The target is a ribose-5-phosphate isomerase from the Patescibacteria group: MIFLGADHGGYHLKEKLKKWLKEWELVYEDLGNTDFDKDDDYPRYAFAVAESVANEEKKGKEYPYPWNKRPKGILICRSAIGMVIAANKIKGAKAGAAYNERMAKLSREHNDANILALSEDLVDEILIIRILKTWLDTEFSGEDRHKRRIRQIGEYEVKIQNSNNK

The starting design is an 84-residue minibinder: DPWLEYIAYLMKRAAAARDRIIASGGGPGSAGDQRELALVVRLLRSDLRHLERDEANAADPDSDESRAKRRMRRRLQRFLRRLQ

Structure prediction before any mutation:
């Protein structure tokens, strides 16, 4: 399951991604914007996607997901940077930008990234297709050092949540 | 097989959402369950198409793997018909 979001700076690329995902027979849900709006603000789409990914991931904790069936998000804006910042405020979101195939592969292999941020402005379309395919087709390596670091991030999220609930 | 276990889990999610809709009488308060059911049905229909493709392309249709996939394809088809 793939959740999509884009502001005006990523709207046209998001509409192309929907066609590619359909051709690849991948199930997706477009969380906005569904119409072009030159004045929209990207954080609401980042939050919607990140919350949807995190919530869907929780539902799968009773059964091992196949790695390629785990919920994922794709966020698109002009540079990708703001989408990463906003998405990573949501507990359980592991968002990373990728401007080339190697970044996409590493974000999956090393960081178990569940949200990919793409730039419509900084990366041409043919490279975007390769980045997206690589990201979707790369399994987390499962190496203990990467698991340990990911666990530390998750533990910090819990620690902050508990402090805020005092 | 993790994929077949995942399909079985999705069928449980779809059945649970349908049961909650029925229990609520299908009114406006069931909108979240209706979205859940619609989403899971889309995922199950996608997996059905992939199972059908794997069955058509199987190098050894009598392998344990091919037989398990064929059993799941039949079970999934019956399940989706009952949801309609």

The site on the target combines a strand and its neighbouring loops (M1, F3, E25 to E29) with a helix–loop–helix stretch running from E56 to K69. All structures and binding effects described here are computed, not measured.

The binder meets this surface with its first two helices. On helix 1, Y6 lies against target Y65, P66 and K69, Y9 and K12 reach target Y63, and R13 pairs with target E56. On helix 2, L39, R42 and L43 cover target M1 and V27, while E36, D47 and R53 form salt bridges with target K59, K69 and E25, respectively.

## Design 1: R53E

R53E makes a far poorer predicted binder. The helix 2 arginine pairs with target E25, and a glutamate would set acid against acid, which probably explains the loss. The variant has no reliable placement, so its own contacts cannot be read. The starting sequence remains the working design.

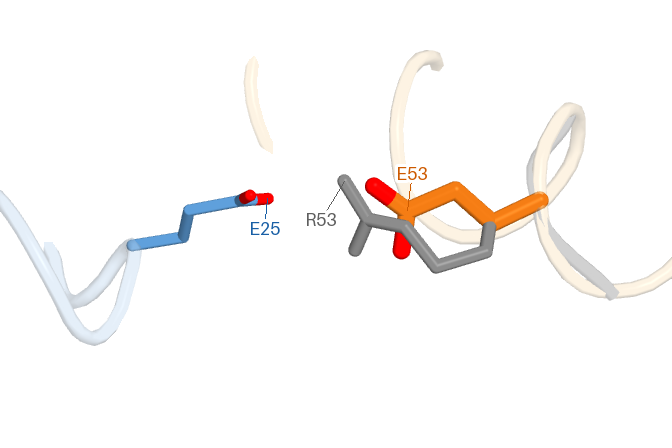
R53E overlaid on the earlier pose near target E25, with the old side chain gray, the new one orange and target residues blue. The close-ups each come from a single predicted structure, whose polar contacts are dashed; some don't hold up in repeat predictions, and the text doesn't count them.

## Design 2: D47E

With D47E, the modelled interaction gets stronger. Both acids form a salt bridge from helix 2 to target K69, but glutamate also packs against the lysine, plausibly thanks to its extra methylene. Elsewhere, binder R13 gains a hydrogen bond to target Y65, and binder Y9 loses contact with target G60. This becomes the working design.

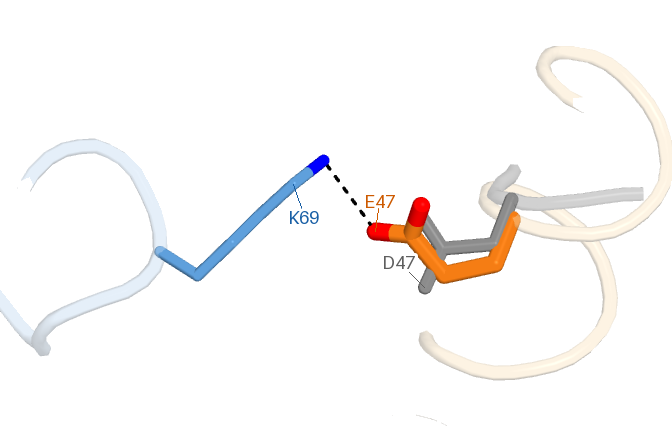
D47E beside target K69.

## Design 3: W3Y, R13I, E47A, R53Q

Together, W3Y, R13I, E47A and R53Q are predicted to bind much worse. Binder W3 only grazes the target, but the other changes remove the charges that pair with target E56, K69 and E25. That is the likely cost, though it cannot be divided among them, and the new pose is uncertain.

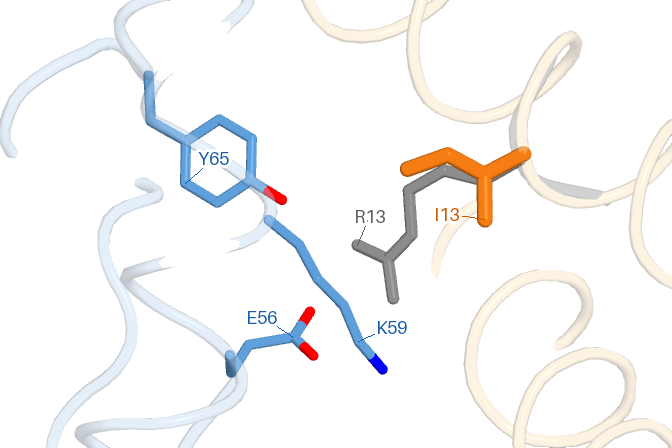
R13I overlaid on the earlier pose, with target E56, K59 and Y65.

## Design 4: L43M

L43M leaves the predicted binding about level. The helix 2 leucine rests on target M1 and V27, which methionine only brushes. Hydrogen bonds appear from binder K12 to target Y63 and from binder H50 to target K69, perhaps offsetting the looser fit. The working design keeps leucine.

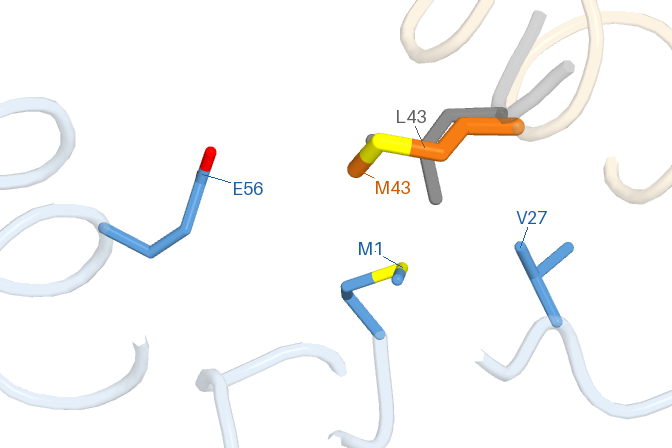
L43M with target M1, V27 and E56.

## Design 5: Y9L, R13E, E36N, H50E

The combination of Y9L, R13E, E36N and H50E is far inferior by the score, with no dependable pose. Binder Y9 had packed against target Y63 and Y65 and hydrogen-bonded to the K59 backbone. Besides removing that ring, the set neutralizes the partner of target K59 and places acids near target E56 and E25. Any of these could contribute.

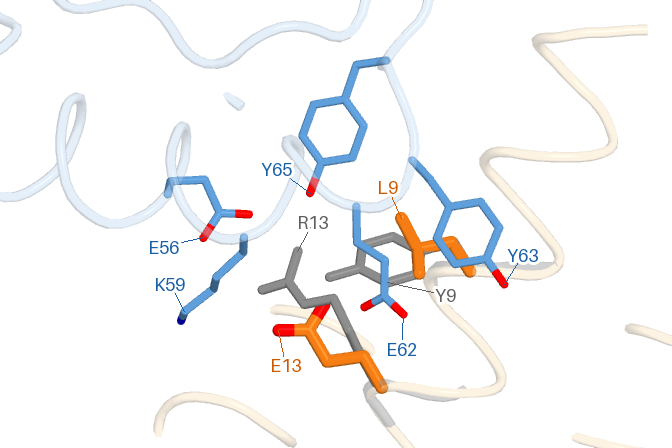
Y9L and R13E overlaid on the earlier pose, with target E56, K59, E62, Y63 and Y65.

## Design 6: Y9M, R13K, R42E, H50F

Y9M, R13K, R42E and H50F yield a much poorer predicted binder, whose position on the target is unclear. Lysine preserves the charge at binder position 13, but the ring at 9 goes, as does the arginine that hydrogen-bonds to the target Y28 backbone. H50 had little contact to lose. Keeping that positive charge is not enough in this company.

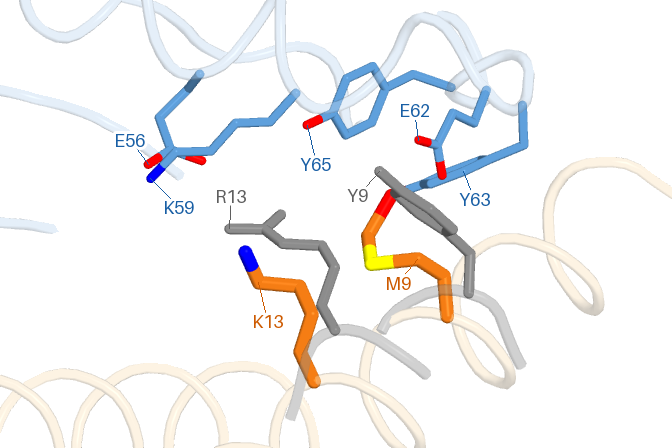
Y9M and R13K with target E56, K59, E62, Y63 and Y65.

## Design 7: Y6V, R13F, E36V, L39F

Under Y6V, R13F, E36V and L39F, the modelled interaction gets far weaker and no trustworthy pose emerges. Valine probably cannot cover target Y65, P66 and K69 as tyrosine does. The charged partners of target E56 and K59 also disappear, and a bulkier residue faces target M1. Added hydrophobicity does not appear to compensate.

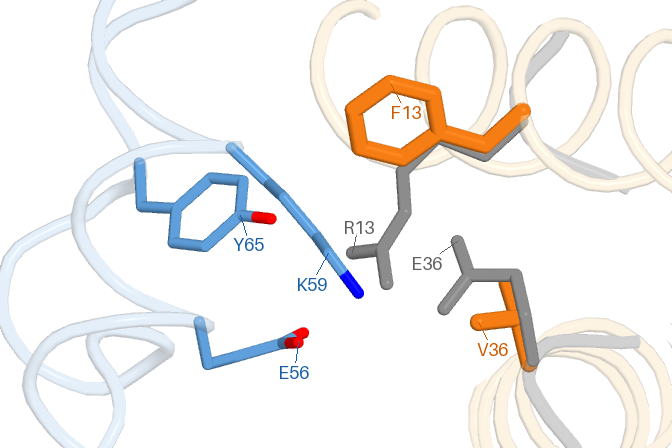
R13F and E36V overlaid on the earlier pose, with target E56, K59 and Y65.

## Design 8: P2Q, Y6F, R53F

A variant with P2Q, Y6F and R53F is predicted to bind far worse and cannot be placed with confidence. Binder P2 merely skims target P66, and Y6F keeps the ring while dropping its hydroxyl. Given design 1, the missing salt bridge to target E25 is the leading suspect, although it is not isolated here.

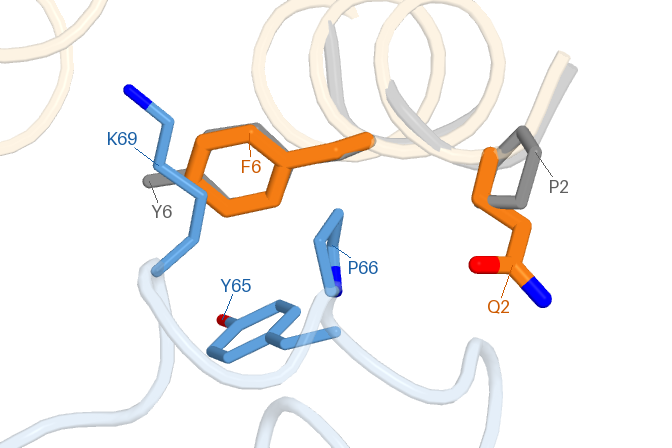
Y6F and P2Q overlaid on the earlier pose, with target Y65, P66 and K69.

## Design 9: Y9W, V41T, S46V

With Y9W, V41T and S46V, the modelled interface improves. Tryptophan gives up the hydrogen bond to the target K59 backbone but spreads over K59, G60, Y63 and Y65, a patch that seems suited to a broad ring. On helix 2, valine packs against target V27 where serine made only glancing contact, while position 41 has no lasting contact either way.

Binder E5 also engages target Y63, and binder R49 pairs with target E25, while R13 loses its bond to target Y65. No single change can take the credit, and all three enter the working design.

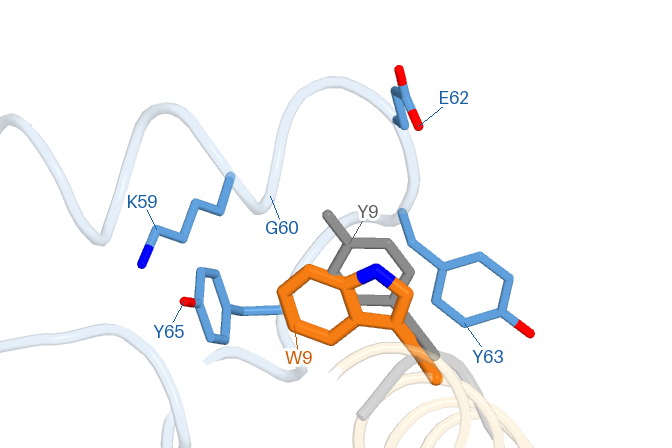
Y9W with target K59, G60, E62, Y63 and Y65.

## Design 10: W3D

W3D makes no real difference to the score. Tryptophan and aspartate both sit at the fringe near target K69, which probably explains why so drastic a swap is tolerated. Binder H50 loses a hydrogen bond to target E25 without evident cost. The change is not kept.

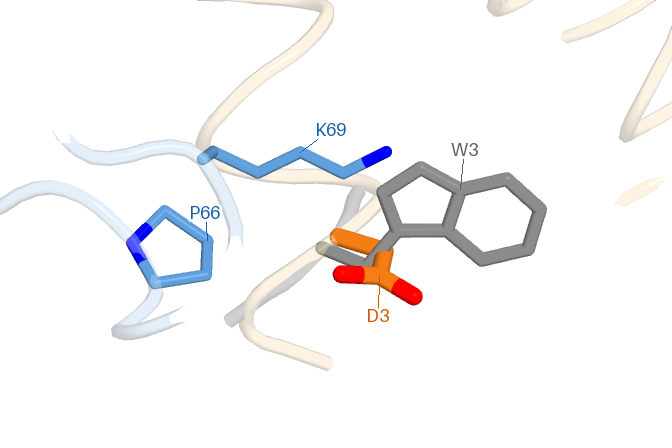
W3D near target P66 and K69.

## Design 11: V46A, E47K, R49S

The modelled interaction becomes much weaker with V46A, E47K and R49S, leaving the pose in doubt. Lysine replaces the acid facing target K69, so repulsion is a likely factor. The set also trims the side chain against target V27 and removes an arginine paired with target E25.

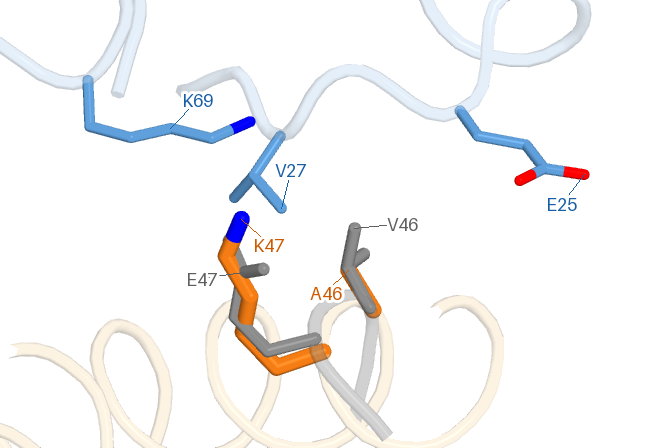
E47K and V46A with target E25, V27 and K69.

## Design 12: P2E, E36D, R42W, L43Q

P2E, E36D, R42W and L43Q together give a better predicted binder. Glutamate at binder position 2 now packs against target P66, and D36 retains the salt bridge to target K59, still close to E56. W42 trades a backbone hydrogen bond to target Y28 for packing against that residue while staying on V27. Q43 keeps V27 but leaves M1.

Binder V40 takes up target M1, and binder R35 and L39 reach target E29, although V46 slips off V27. The wider coverage of the strand may explain the gain. All four changes are carried forward.

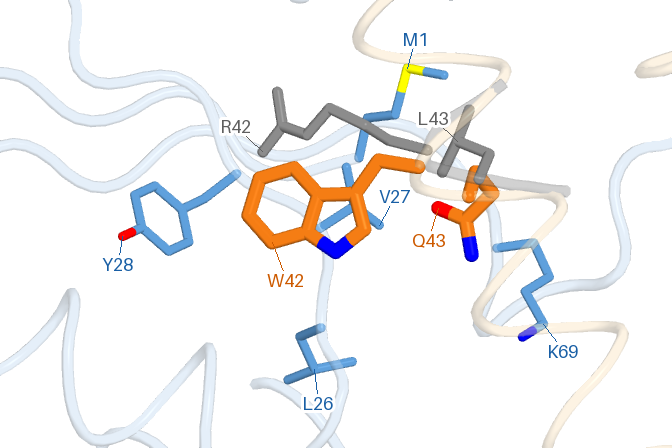
R42W and L43Q with target M1, L26, V27, Y28 and K69.

## Design 13: W42R, R45E, E65A

Predicted binding holds roughly steady with W42R, R45E and E65A. Arginine restores the hydrogen bond to the target Y28 backbone and still covers V27, while binder positions 45 and 65 make no persistent contact. Binder L39, Q43 and V46 gain packing on target F3, M1 and V27, respectively. Tryptophan therefore seems dispensable at 42, though the working design retains it.

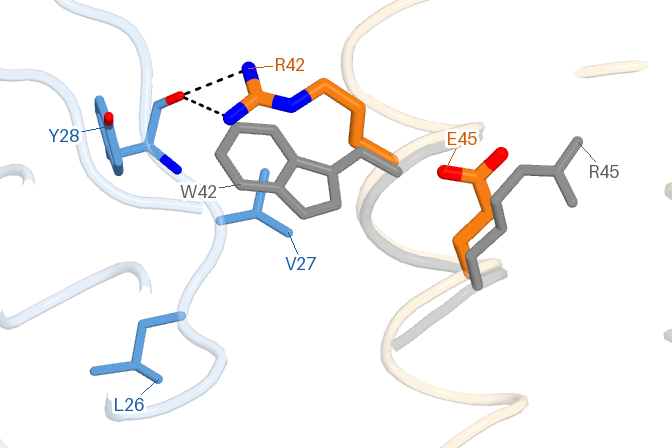
W42R and R45E with target L26, V27 and Y28.

## Design 14: Q43R

Q43R alone is far inferior by the score, and no convincing pose remains. Glutamine sits against target V27, at a position that has also accepted leucine and methionine. Arginine may be too long for this space, or its charge may be unwelcome near target K69.

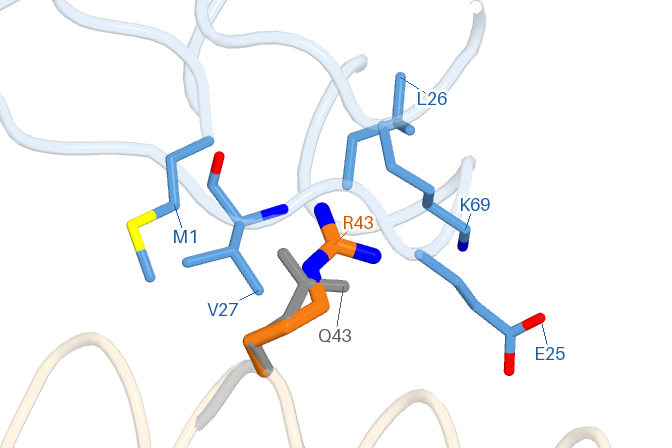
Q43R overlaid on the earlier pose, with target M1, E25, L26, V27 and K69.

## Design 15: W3N

After W3N, the modelled interaction is essentially unchanged. Asparagine brushes target K69, much as tryptophan brushed P66 and K69. As with aspartate, this suggests that binder position 3 contributes little. W3 stays.

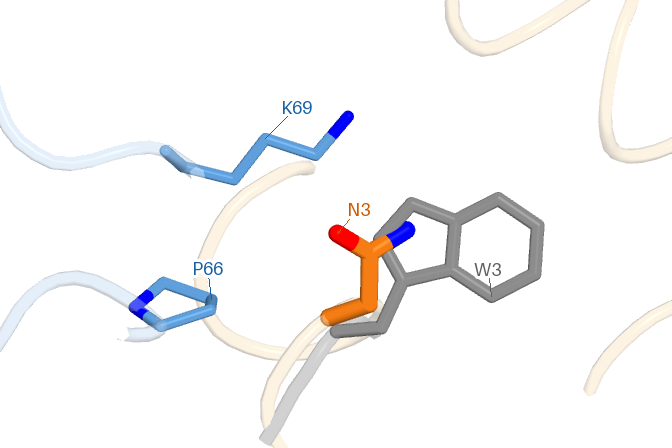
W3N near target P66 and K69.

## Design 16: E2G, V40A, H50Q

The modelled interface deteriorates with E2G, V40A and H50Q. Glycine scarcely reaches target P66, alanine no longer holds target M1, and glutamine fails to keep the histidine's hydrogen bond to target E25. These losses probably add up, outweighing any relief from binder D36 no longer lying close to target E56.

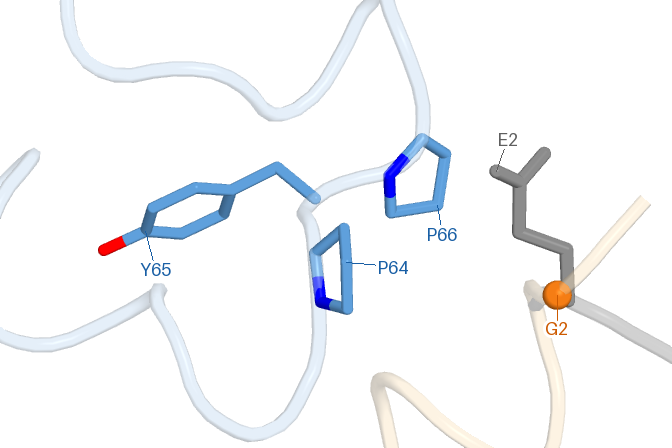
E2G with target P64, Y65 and P66.

## Design 17: E2D, L39M, R49F

E2D, L39M and R49F are predicted to bind much worse. The shorter acid only grazes target P64 and P66, while methionine preserves leucine's contacts with target M1 and E29. Phenylalanine lies against target E25 but cannot pair with its charge, and binder R53 loses its salt bridge there too. Leaving E25 without its arginines is the most plausible cause.

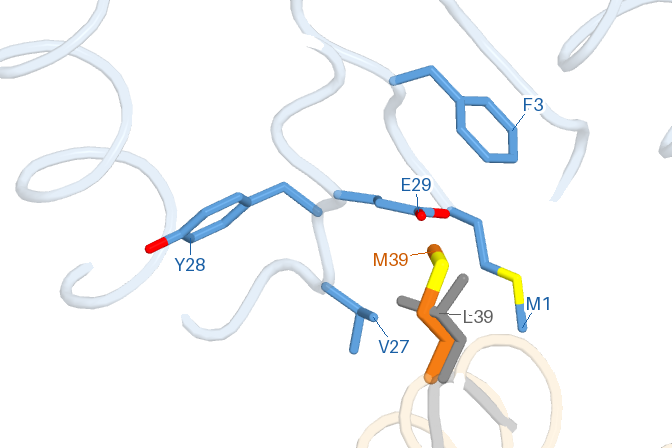
L39M with target M1, F3, V27, Y28 and E29.

## What the target wants

The best overall is design 12, a far better predicted binder than the start, with a confidently modelled interface. It carries P2E, Y9W, E36D, V41T, R42W, L43Q, S46V and D47E.

Its sequence is: DEWLEYIAWLMKRAAAARDRIIASGGGPGSAGDQRDLALVTWQLRVELRHLERDEANAADPDSDESRAKRRMRRRLQRFLRRLQ

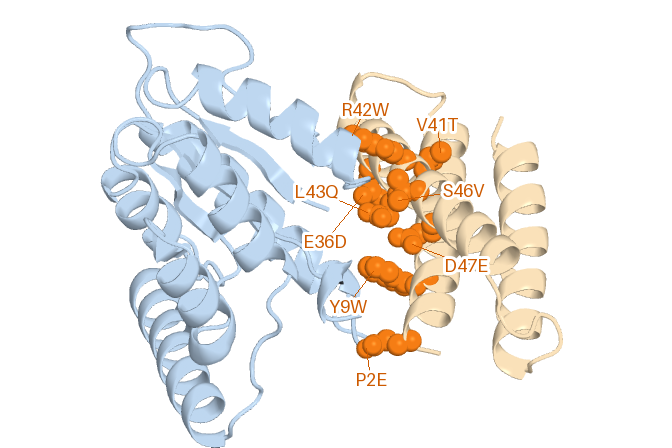
The final complex, with the target pale blue, the binder pale orange and side chains that differ from the start as orange spheres.

The predictions favor complementary charges around well-packed side chains. The clearest evidence is for arginine at binder position 53, facing target E25, and glutamate rather than aspartate at 47, facing target K69. R49 and H50 add to the contacts with target E25, while binder R13, R35 and D36 pair with target E56, E29 and K59, although none of these was tested alone.

For packing, the models favor aromatic rings at binder positions 6 and 9, over the target's K59 to K69 stretch, and hydrophobic side chains at 39 and 40, against target M1. Target V27 accepts tryptophan or arginine at binder position 42 and an uncharged residue at 43, while binder position 3 is permissive. The predictions argue against arginine at 43, an acid at 53 and, less directly, lysine at 47 or stripping away the salt bridges.